Designing a minibinder against a bacterial rhodanese-related sulfurtransferase

A lone tryptophan stands out at this site on the target, a bacterial rhodanese-related sulfurtransferase. It sits in a helix, and the site also takes in the target's N-terminal strand, other helices and several glycine-containing loops.

Target sequence: MVVVVISKGATIEDFMMAEMAYAPPFSAAIDSLNAAAFVADNICAGRMRSVSMQRFYAWMEDFSSEPDWVVLDVRHPKEAGPFVEKFGADKWIAIRYDKVRKQHKELPTDKTLIIFCGSGNRAYEIQVFLDHLGQHNSLVLGGGMKVIRWIGAAWLPQL

The starting binder has 68 residues, including a helix and three strands: SIVERTALEVYDILKKELEDEGYEIVDVQLEVFKAPDGKEVANMNIIYKKKGGPHLPPINVIVKEVDN

Here is the predicted structure of the unmutated complex.
């Protein structure tokens, strides 16, 4: 048996439970869509650079595995604060999504920025913004905290 | 695996709906891994846009194996 969750935009719009033989989910959750073939050579536009959830979990267990990685947490300070406190400002940088435009110059340029958000949606927009500024040192954690809450993690801060 | 097969079936549906609405898919990233509880998970992100249009937030699809 499997559970399927589909998220679009800045909100969790659909949550679906599917049996093993998977009934067609809920194409109705997708309200504005376009089809093109995969663009194999998406060099500078539209492609998302990401870190795998598996690799991110491994890194959270041992920061020395990638000493040049830091998190850019773009969530509300109430959500990001416990993470900064637990992991330290040298590993967890909290700048709320709407403040990044004004504060991007505070970000390290010699580190890899793992962009971390609630549902993963806004992280890609931040990557595009930084790329337009010539800052290409970011990776998106696809699915963000929503995925982490779904699958669980031993390293989550207590509230 | 079941989670991978399920994610690919969901992708086929989403791709068709995206095509029908005039969007193009510019990137798809699918990962299959084990969660800390040992259950299999597929985490998929679909990047799409209208031709010449702005970057849109990705569609995220997560499929997790659960007990009966």
């Amino acid at each position: 048996m499997v559970v399927v969750v589909i998220s679009k935009g800045a909100t969790i719009e659909d949550f679906m439970m599917a049996e093993m033989a998977y009934a067609p989910p809920f194409s109705a959750a997708i309200d504005s869509l376009n089809a093109a073939a995969f663009v194999a050579d998406n060099i500078c536009a539209g492609r998302m650079r990401s870190v795998s959830m598996q690799r991110f979990y491994a890194w959270m267990e041992d920061f020395s595995s990638e000493p040049d990685w830091v998190v850019l947490d773009v969530r509300h300070p109430k959500e990001a604060g416990p993470f900064v406190e637990k992991f330290g400002a040298d590993k967890w940088i909290a700048i709320r999504y709407d403040k990044v435009r004004k504060q991007h110059k505070e970000l390290p340029t010699d580190k890899t920025l793992i962009i971390f958000c609630g549902s993963g949606n806004r992280a890609y927009e931040i990557q595009v913004f930084l790329d337009h500024l010539g800052q290409h040192n970011s990776l998106v954690l696809g699915g963000g905290m929503k995925v982490i809450r779904w699958i669980g993690a031993a390293w989550l801060p207590q509230l | 695996s079941i989670v991978e097969r399920t994610a690919l079936e969901v992708y086929d549906i989403l791709k068709k709906e995206l095509e029908d609405e005039g969007y193009e898919i510019v990137d798809v990233q699918l990962e299959v891994f084990k969660a800390p509880d040992g259950k299999e998970v597929a985490n998929m992100n679909i990047i799409y846009k209208k031709k010449g249009g702005p970057h849109l937030p990705p569609i995220n699809v997560i499929v997790k194996e659960v007990d009966n």

Every structure and outcome here reflects how a predictive model sees the interface, and none was measured in a laboratory. Each step mutates the current lead, the best design so far, and is compared with it. Mutations always refer to the binder.

1. Q: What do E31Q and N60Y do together? Binder Glu31, in the first strand, hydrogen-bonds to the backbone of target Met53 and Gln54. Binder Asn60, in the third, pairs its backbone with target Ser7 and hydrogen-bonds to Lys146.
A: The variant ranks far worse and is dropped. It cannot be placed reliably on the target, so contacts do not reveal which mutation is responsible.

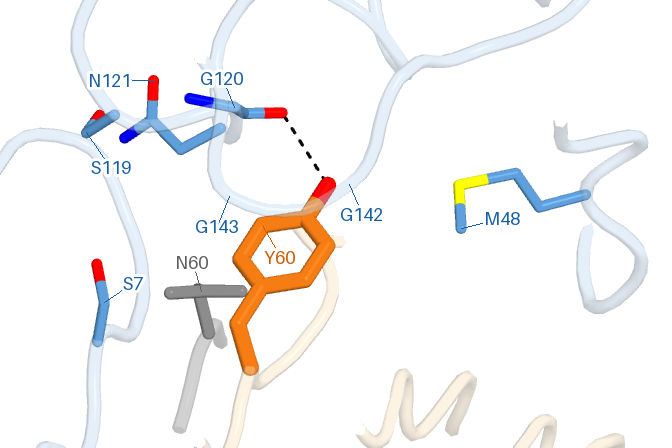
N60Y is shown near target Ser7, Asn121 and Gly143, with the old side chain gray, the new one orange and target residues blue. These views use one predicted model apiece and draw its polar contacts as dashes; the description keeps to bonds found in a majority of the models.

2. Q: How does the binder fare with E31A, K64R and D67E? Besides Glu31, these replace third-strand Lys64, which pairs with target Val3 and lies against Trp150, and loop residue Asp67, which grazes target Met1.
A: It is predicted to bind far worse, again without a dependable placement. Both steps remove the Glu31 carboxylate, making it a suspect, though neither isolates it.

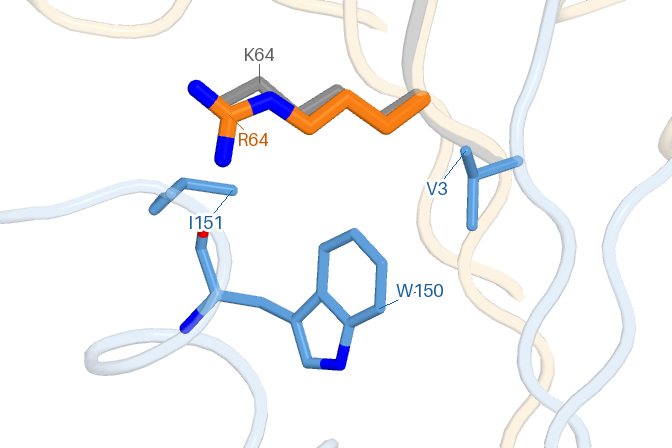
K64R is shown near target Val3, Trp150 and Ile151, with the variant laid onto the earlier design's pose.

3. Q: What comes of P58M, where the binder's third-strand proline rests against target Asn121 and Tyr124?
A: The modelled interaction gets stronger, and this becomes the current lead. Met58 keeps both neighbors, reaches target Met48 and Gly120, and makes a backbone hydrogen bond to Asn121. The binder shifts, its Asn45 gaining a bond to target Gly143 while its His55 loses contacts. Methionine probably helps by offering a longer nonpolar side chain and the backbone NH that proline lacks.

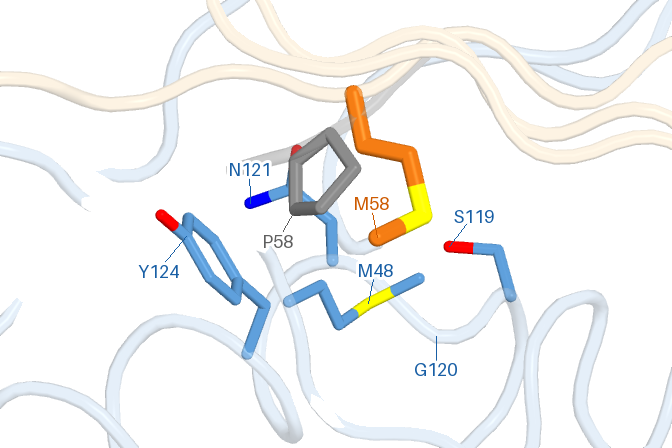
P58M is shown with target Met48, Gly120, Asn121 and Tyr124.

4. Q: What about the loop mutations P54K and L56E? Binder Pro54 touches target Asp41, while binder Leu56 lies against target Ala45, Tyr124 and Val128.
A: The pair is predicted to boost binding and is carried forward. Glu56 forms a salt bridge with target Arg47 and a hydrogen bond to Tyr124, whereas binder Lys54 finds no lasting partner. The pose shifts again, pairing the backbone of binder Met58 with target Gly9. The glutamate's polar contacts are a plausible cause, although the mutations come together.

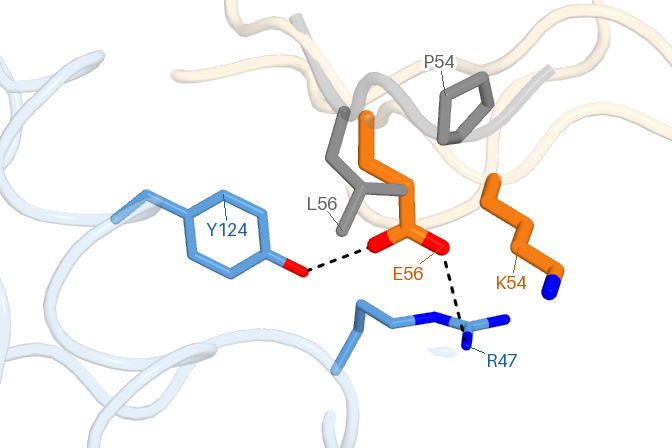
L56E and P54K are shown with target Arg47 and Tyr124, with the old binder laid onto the new pose.

5. Q: What happens when E56M replaces that glutamate, the partner of target Arg47 and Tyr124?
A: The design ranks far worse. Met56 touches the tyrosine but makes neither polar bond, suggesting that nonpolar contact cannot stand in for the carboxylate here.

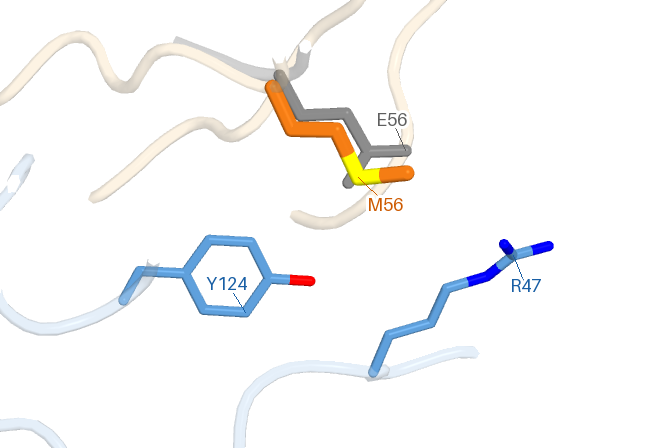
E56M is shown beside target Arg47 and Tyr124.

6. Q: How do I47L and M58N play out? Binder Ile47, in the second strand, contacts target Met48 and Tyr124, and binder Met58 covers target Met48, Gly120 and Asn121.
A: The modelled interaction gets much weaker. Leu47 keeps the target tyrosine, and Asn58 keeps target Gly9 and Asn121, but neither reaches Met48. Uncovering that hydrophobic side chain may account for the loss.

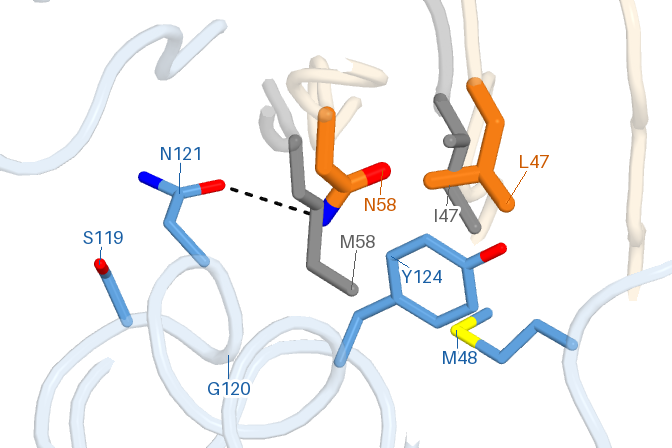
M58N and I47L are shown with target Met48, Asn121 and Tyr124.

7. Q: What does E31G do alone? Binder Glu31 lies against target Ser52 and Met53 and bonds to the backbone of Met53 and Gln54.
A: It is predicted to be strongly deleterious. Glycine holds no steady contact with the target. A carboxylate suits the exposed backbone NH groups at the start of a helix, so the glutamate probably serves as an anchoring cap.

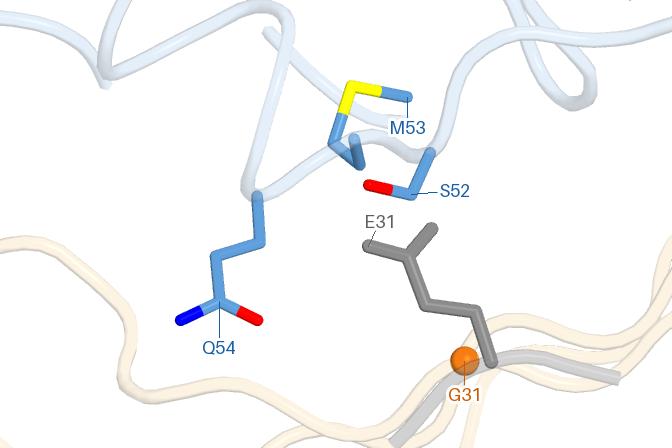
E31G is shown beside target Ser52, Met53 and Gln54.

8. Q: What follows from V41I, V63I and K64Y? In the binder's strands, Val41 touches target Ile151, Val63 touches target Val2 and Val4, and Lys64 meets target Val3 and Trp150.
A: The combination ranks worse. Both isoleucines keep the old partners, Tyr64 adds packing against target Val3, and binder Val10 reaches target Val4. These contacts do not explain the decline.

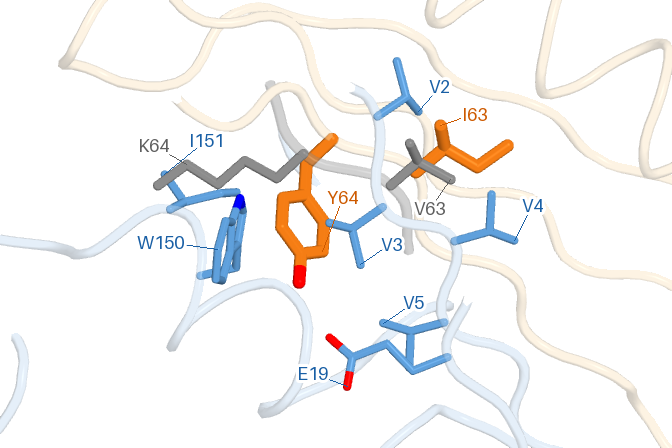
K64Y and V63I are shown with target Val2, Val3, Val4 and Trp150.

9. Q: What is the effect of V26Y, E56L and V66F? Binder Val26 touches target Arg47, binder Glu56 bonds to target Arg47 and Tyr124, and binder Val66 pairs with target Met1 and touches Val3.
A: Predicted binding is far worse. Tyr26 stays on the arginine and Phe66 additionally reaches target Trp150, but Leu56 merely leans on target Tyr124. As in step 5, losing the glutamate's polar bonds is a likely cause, though the aromatic mutations may contribute.

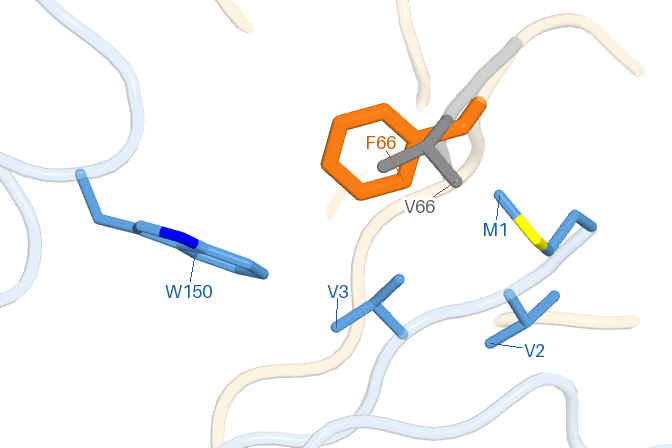
V66F is shown with target Met1, Val2, Val3 and Trp150.

10. Q: Where do I47M and I62D leave the design? Binder Ile47 contacts target Met48 and Tyr124, while third-strand Ile62 pairs with target Val5 and nestles against Val147 and Trp150.
A: It ranks far worse. Met47 adds contact with target Arg47 and Asp62 gains a salt bridge to target Lys146, while binder Phe33, Pro36 and Val41 each lose a partner. Placing a charge against a hydrophobic patch may cost more than the salt bridge returns.

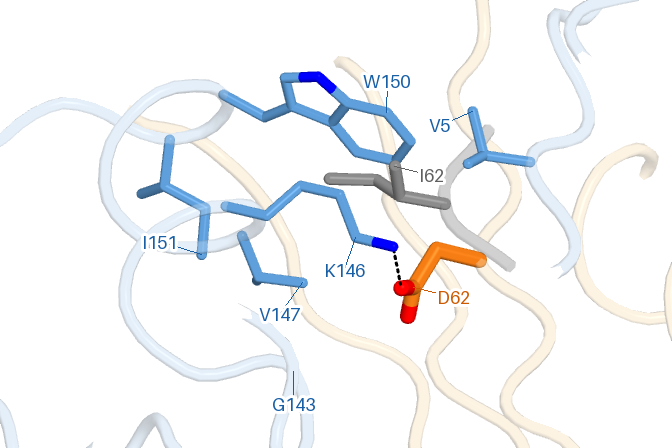
I62D is shown among target Val5, Lys146, Val147 and Trp150.

11. Q: What do P57T and N68W bring? These binder loop residues only brush the target, Pro57 at its Asn121 and Asn68 at its Met1.
A: Together they are predicted to diminish binding. Thr57 hydrogen-bonds to target Asn121 and Trp68 settles against target Met1, so the contacts offer no clear reason.

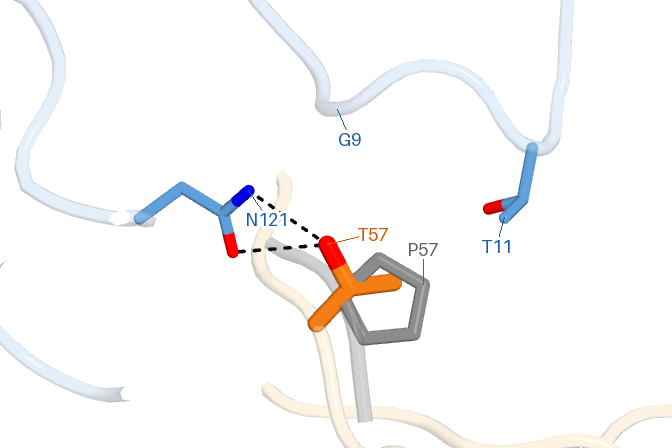
P57T is shown near target Gly9, Thr11 and Asn121.

12. Q: How does the design respond to A35D and N45L? First-strand Ala35 grazes target Ile151, and second-strand Asn45 touches target Gly142 and bonds to the backbone of Gly143.
A: The modelled interaction gets weaker. Leu45 reaches target Met48 but gives up the hydrogen bond, and Asp35 puts a charge against nonpolar target Ile151. Either could be responsible.

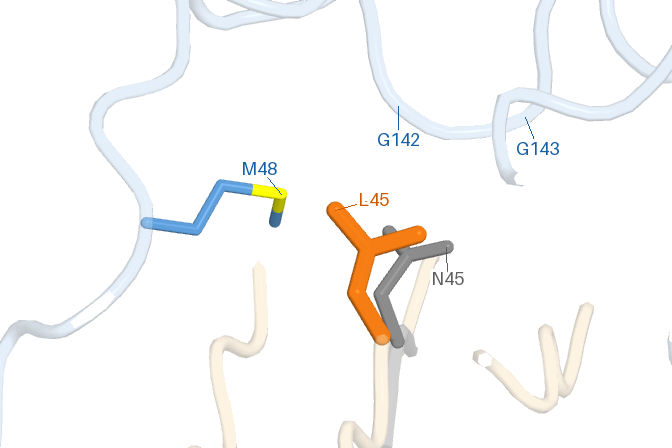
N45L is shown with target Met48, Gly142 and Gly143.

13. Q: What results from E31V, N60K and N68T? Binder Glu31 bonds to target Met53 and Gln54, binder Asn60 pairs with target Ser7 and touches Gly143, and binder Asn68 skims target Met1.
A: The variant ranks far worse, and no trustworthy arrangement of the complex emerges. Given step 7, removing Glu31 may be enough to explain this.

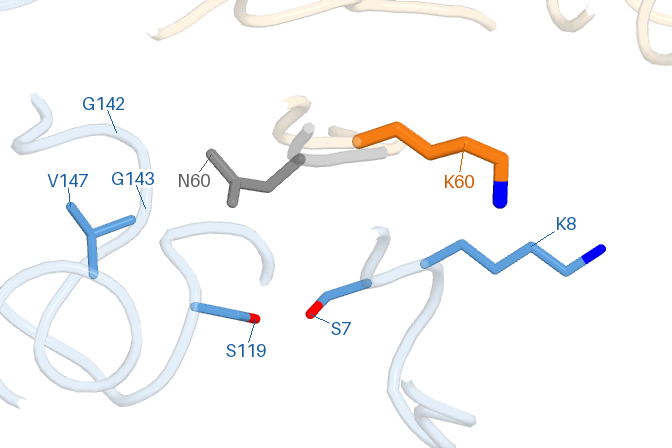
N60K is shown near target Ser7, Lys8 and Gly143, with the variant laid onto the earlier design's pose.

14. Q: What does A35V do by itself, where the binder's alanine only just reaches target Ile151?
A: It is predicted to be deleterious. Val35 makes fuller contact with that isoleucine and binder Lys64 gains a bond to the backbone of target Trp150, but binder Pro36 leaves target Tyr57. Extra bulk may displace the adjoining binder loop.

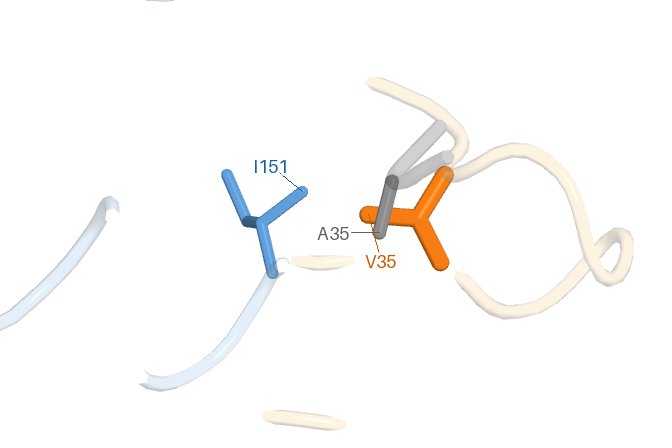
A35V is shown beside target Ile151.

15. Q: What happens with N43L, K54P and I62V? Second-strand Asn43 bonds to the backbone of target Gly142, binder Lys54 has no steady partner, and binder Ile62 meets target Val5, Val147 and Trp150.
A: The design is predicted to bind better and becomes the current lead. Leu43 trades the hydrogen bond for contact with target Met53 and Val147. Val62 keeps target Val5 and Trp150, and the restored Pro54 stays free. Binder Tyr11 and Pro36 also gain target Val39 and Gly152, respectively. Leucine plausibly suits this hydrophobic patch, but its share cannot be separated from the others.

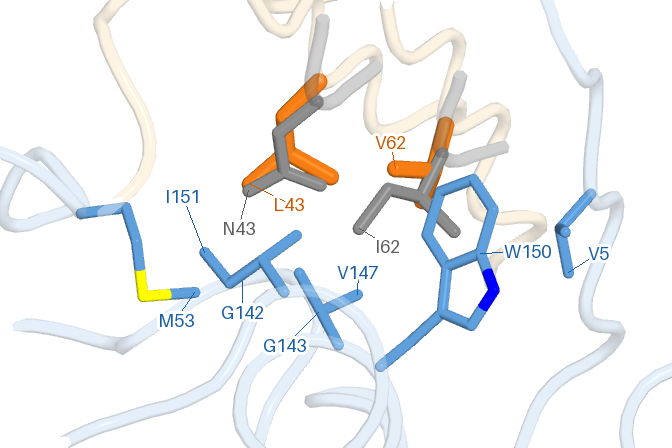
I62V and N43L are shown with target Val5, Met53, Val147 and Trp150.

16. Q: How do Q29E and I47T fare? First-strand Gln29 hydrogen-bonds to target Ser50 and the backbone of Met48, while binder Ile47 rests on target Met48 and Tyr124.
A: They are predicted to diminish binding sharply. Glu29 keeps target Ser50 and touches Ile43, and Thr47 keeps target Tyr124, but both lose Met48. Binder Asp27 also loses its bonds to the target backbone. Glutamate lacks glutamine's hydrogen-bond donor and threonine offers less nonpolar surface, which together may loosen this region.

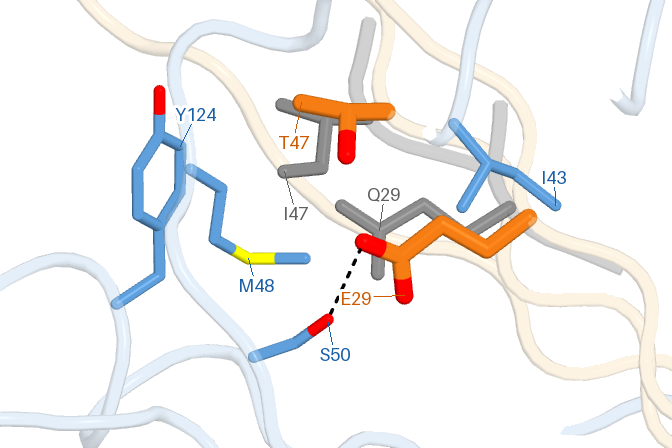
Q29E and I47T are shown with target Ile43, Met48, Ser50 and Tyr124.

17. Q: What comes of I2M, A35Q and V41L? Ile2, in the binder's helix, touches target Val2 and Tyr22. Binder Val41 rests on target Ile151, which binder Ala35 grazes.
A: The variant ranks worse. Met2 and Gln35 keep the old contacts, while Leu41 moves to target Trp150. Some contacts appear elsewhere, but binder Pro36 loses target Tyr57 and Gly152. This echoes step 14 and may again reflect bulk at position 35.

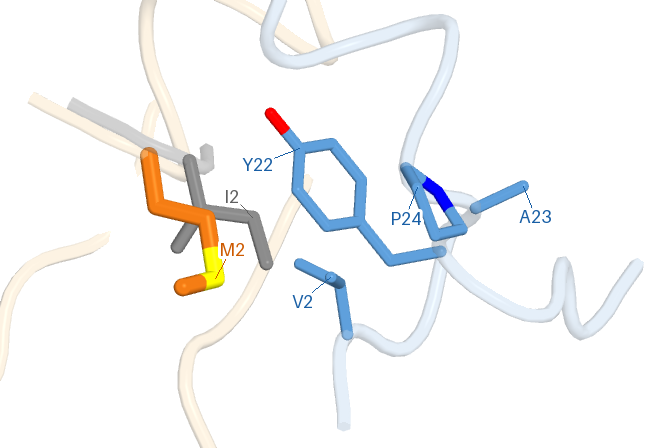
I2M is shown with target Val2, Tyr22, Ala23 and Pro24.

The best design overall comes from step 15. It carries N43L, L56E, P58M and I62V, ranks far better than the start, and has a confidently predicted interface.

Final sequence: SIVERTALEVYDILKKELEDEGYEIVDVQLEVFKAPDGKEVALMNIIYKKKGGPHEPMINVVVKEVDN

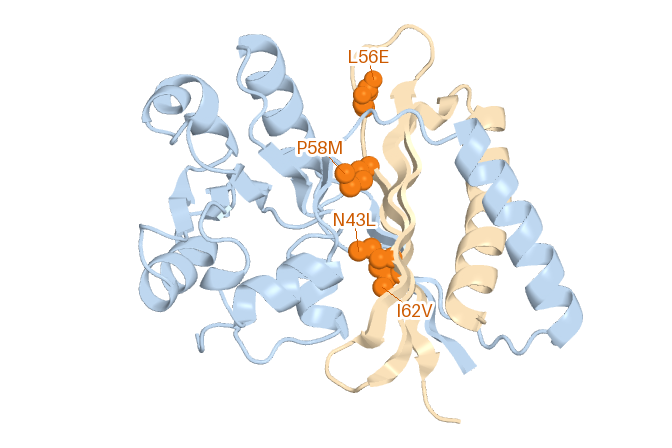
The whole final complex is shown with the target pale blue, the binder pale orange and the side chains that differ from the start as orange spheres.

The predictions favor a binder whose third strand pairs with the target's N-terminal stretch, through the backbones of binder positions 58, 60, 62, 64 and 66. The clearest side-chain preferences, each tested alone, are Glu31 for the backbone of target Met53 and Gln54, Glu56 for target Arg47 and Tyr124, and methionine over proline at 58, beside target Met48.

Less certainly, because these positions change in groups, the predictions favor nonpolar Ile47 against target Met48, and Leu43 and Val62 on the patch formed by target Met53, Val147 and Trp150. They also favor the neutral amides of binder Gln29 and Asn45, which bond to the target backbone.

They argue against removing either key glutamate, uncovering target Met48, enlarging binder Ala35 and, probably, putting a charge at binder position 62. Added contacts alone are a poor guide, since several variants gain them and still rank worse.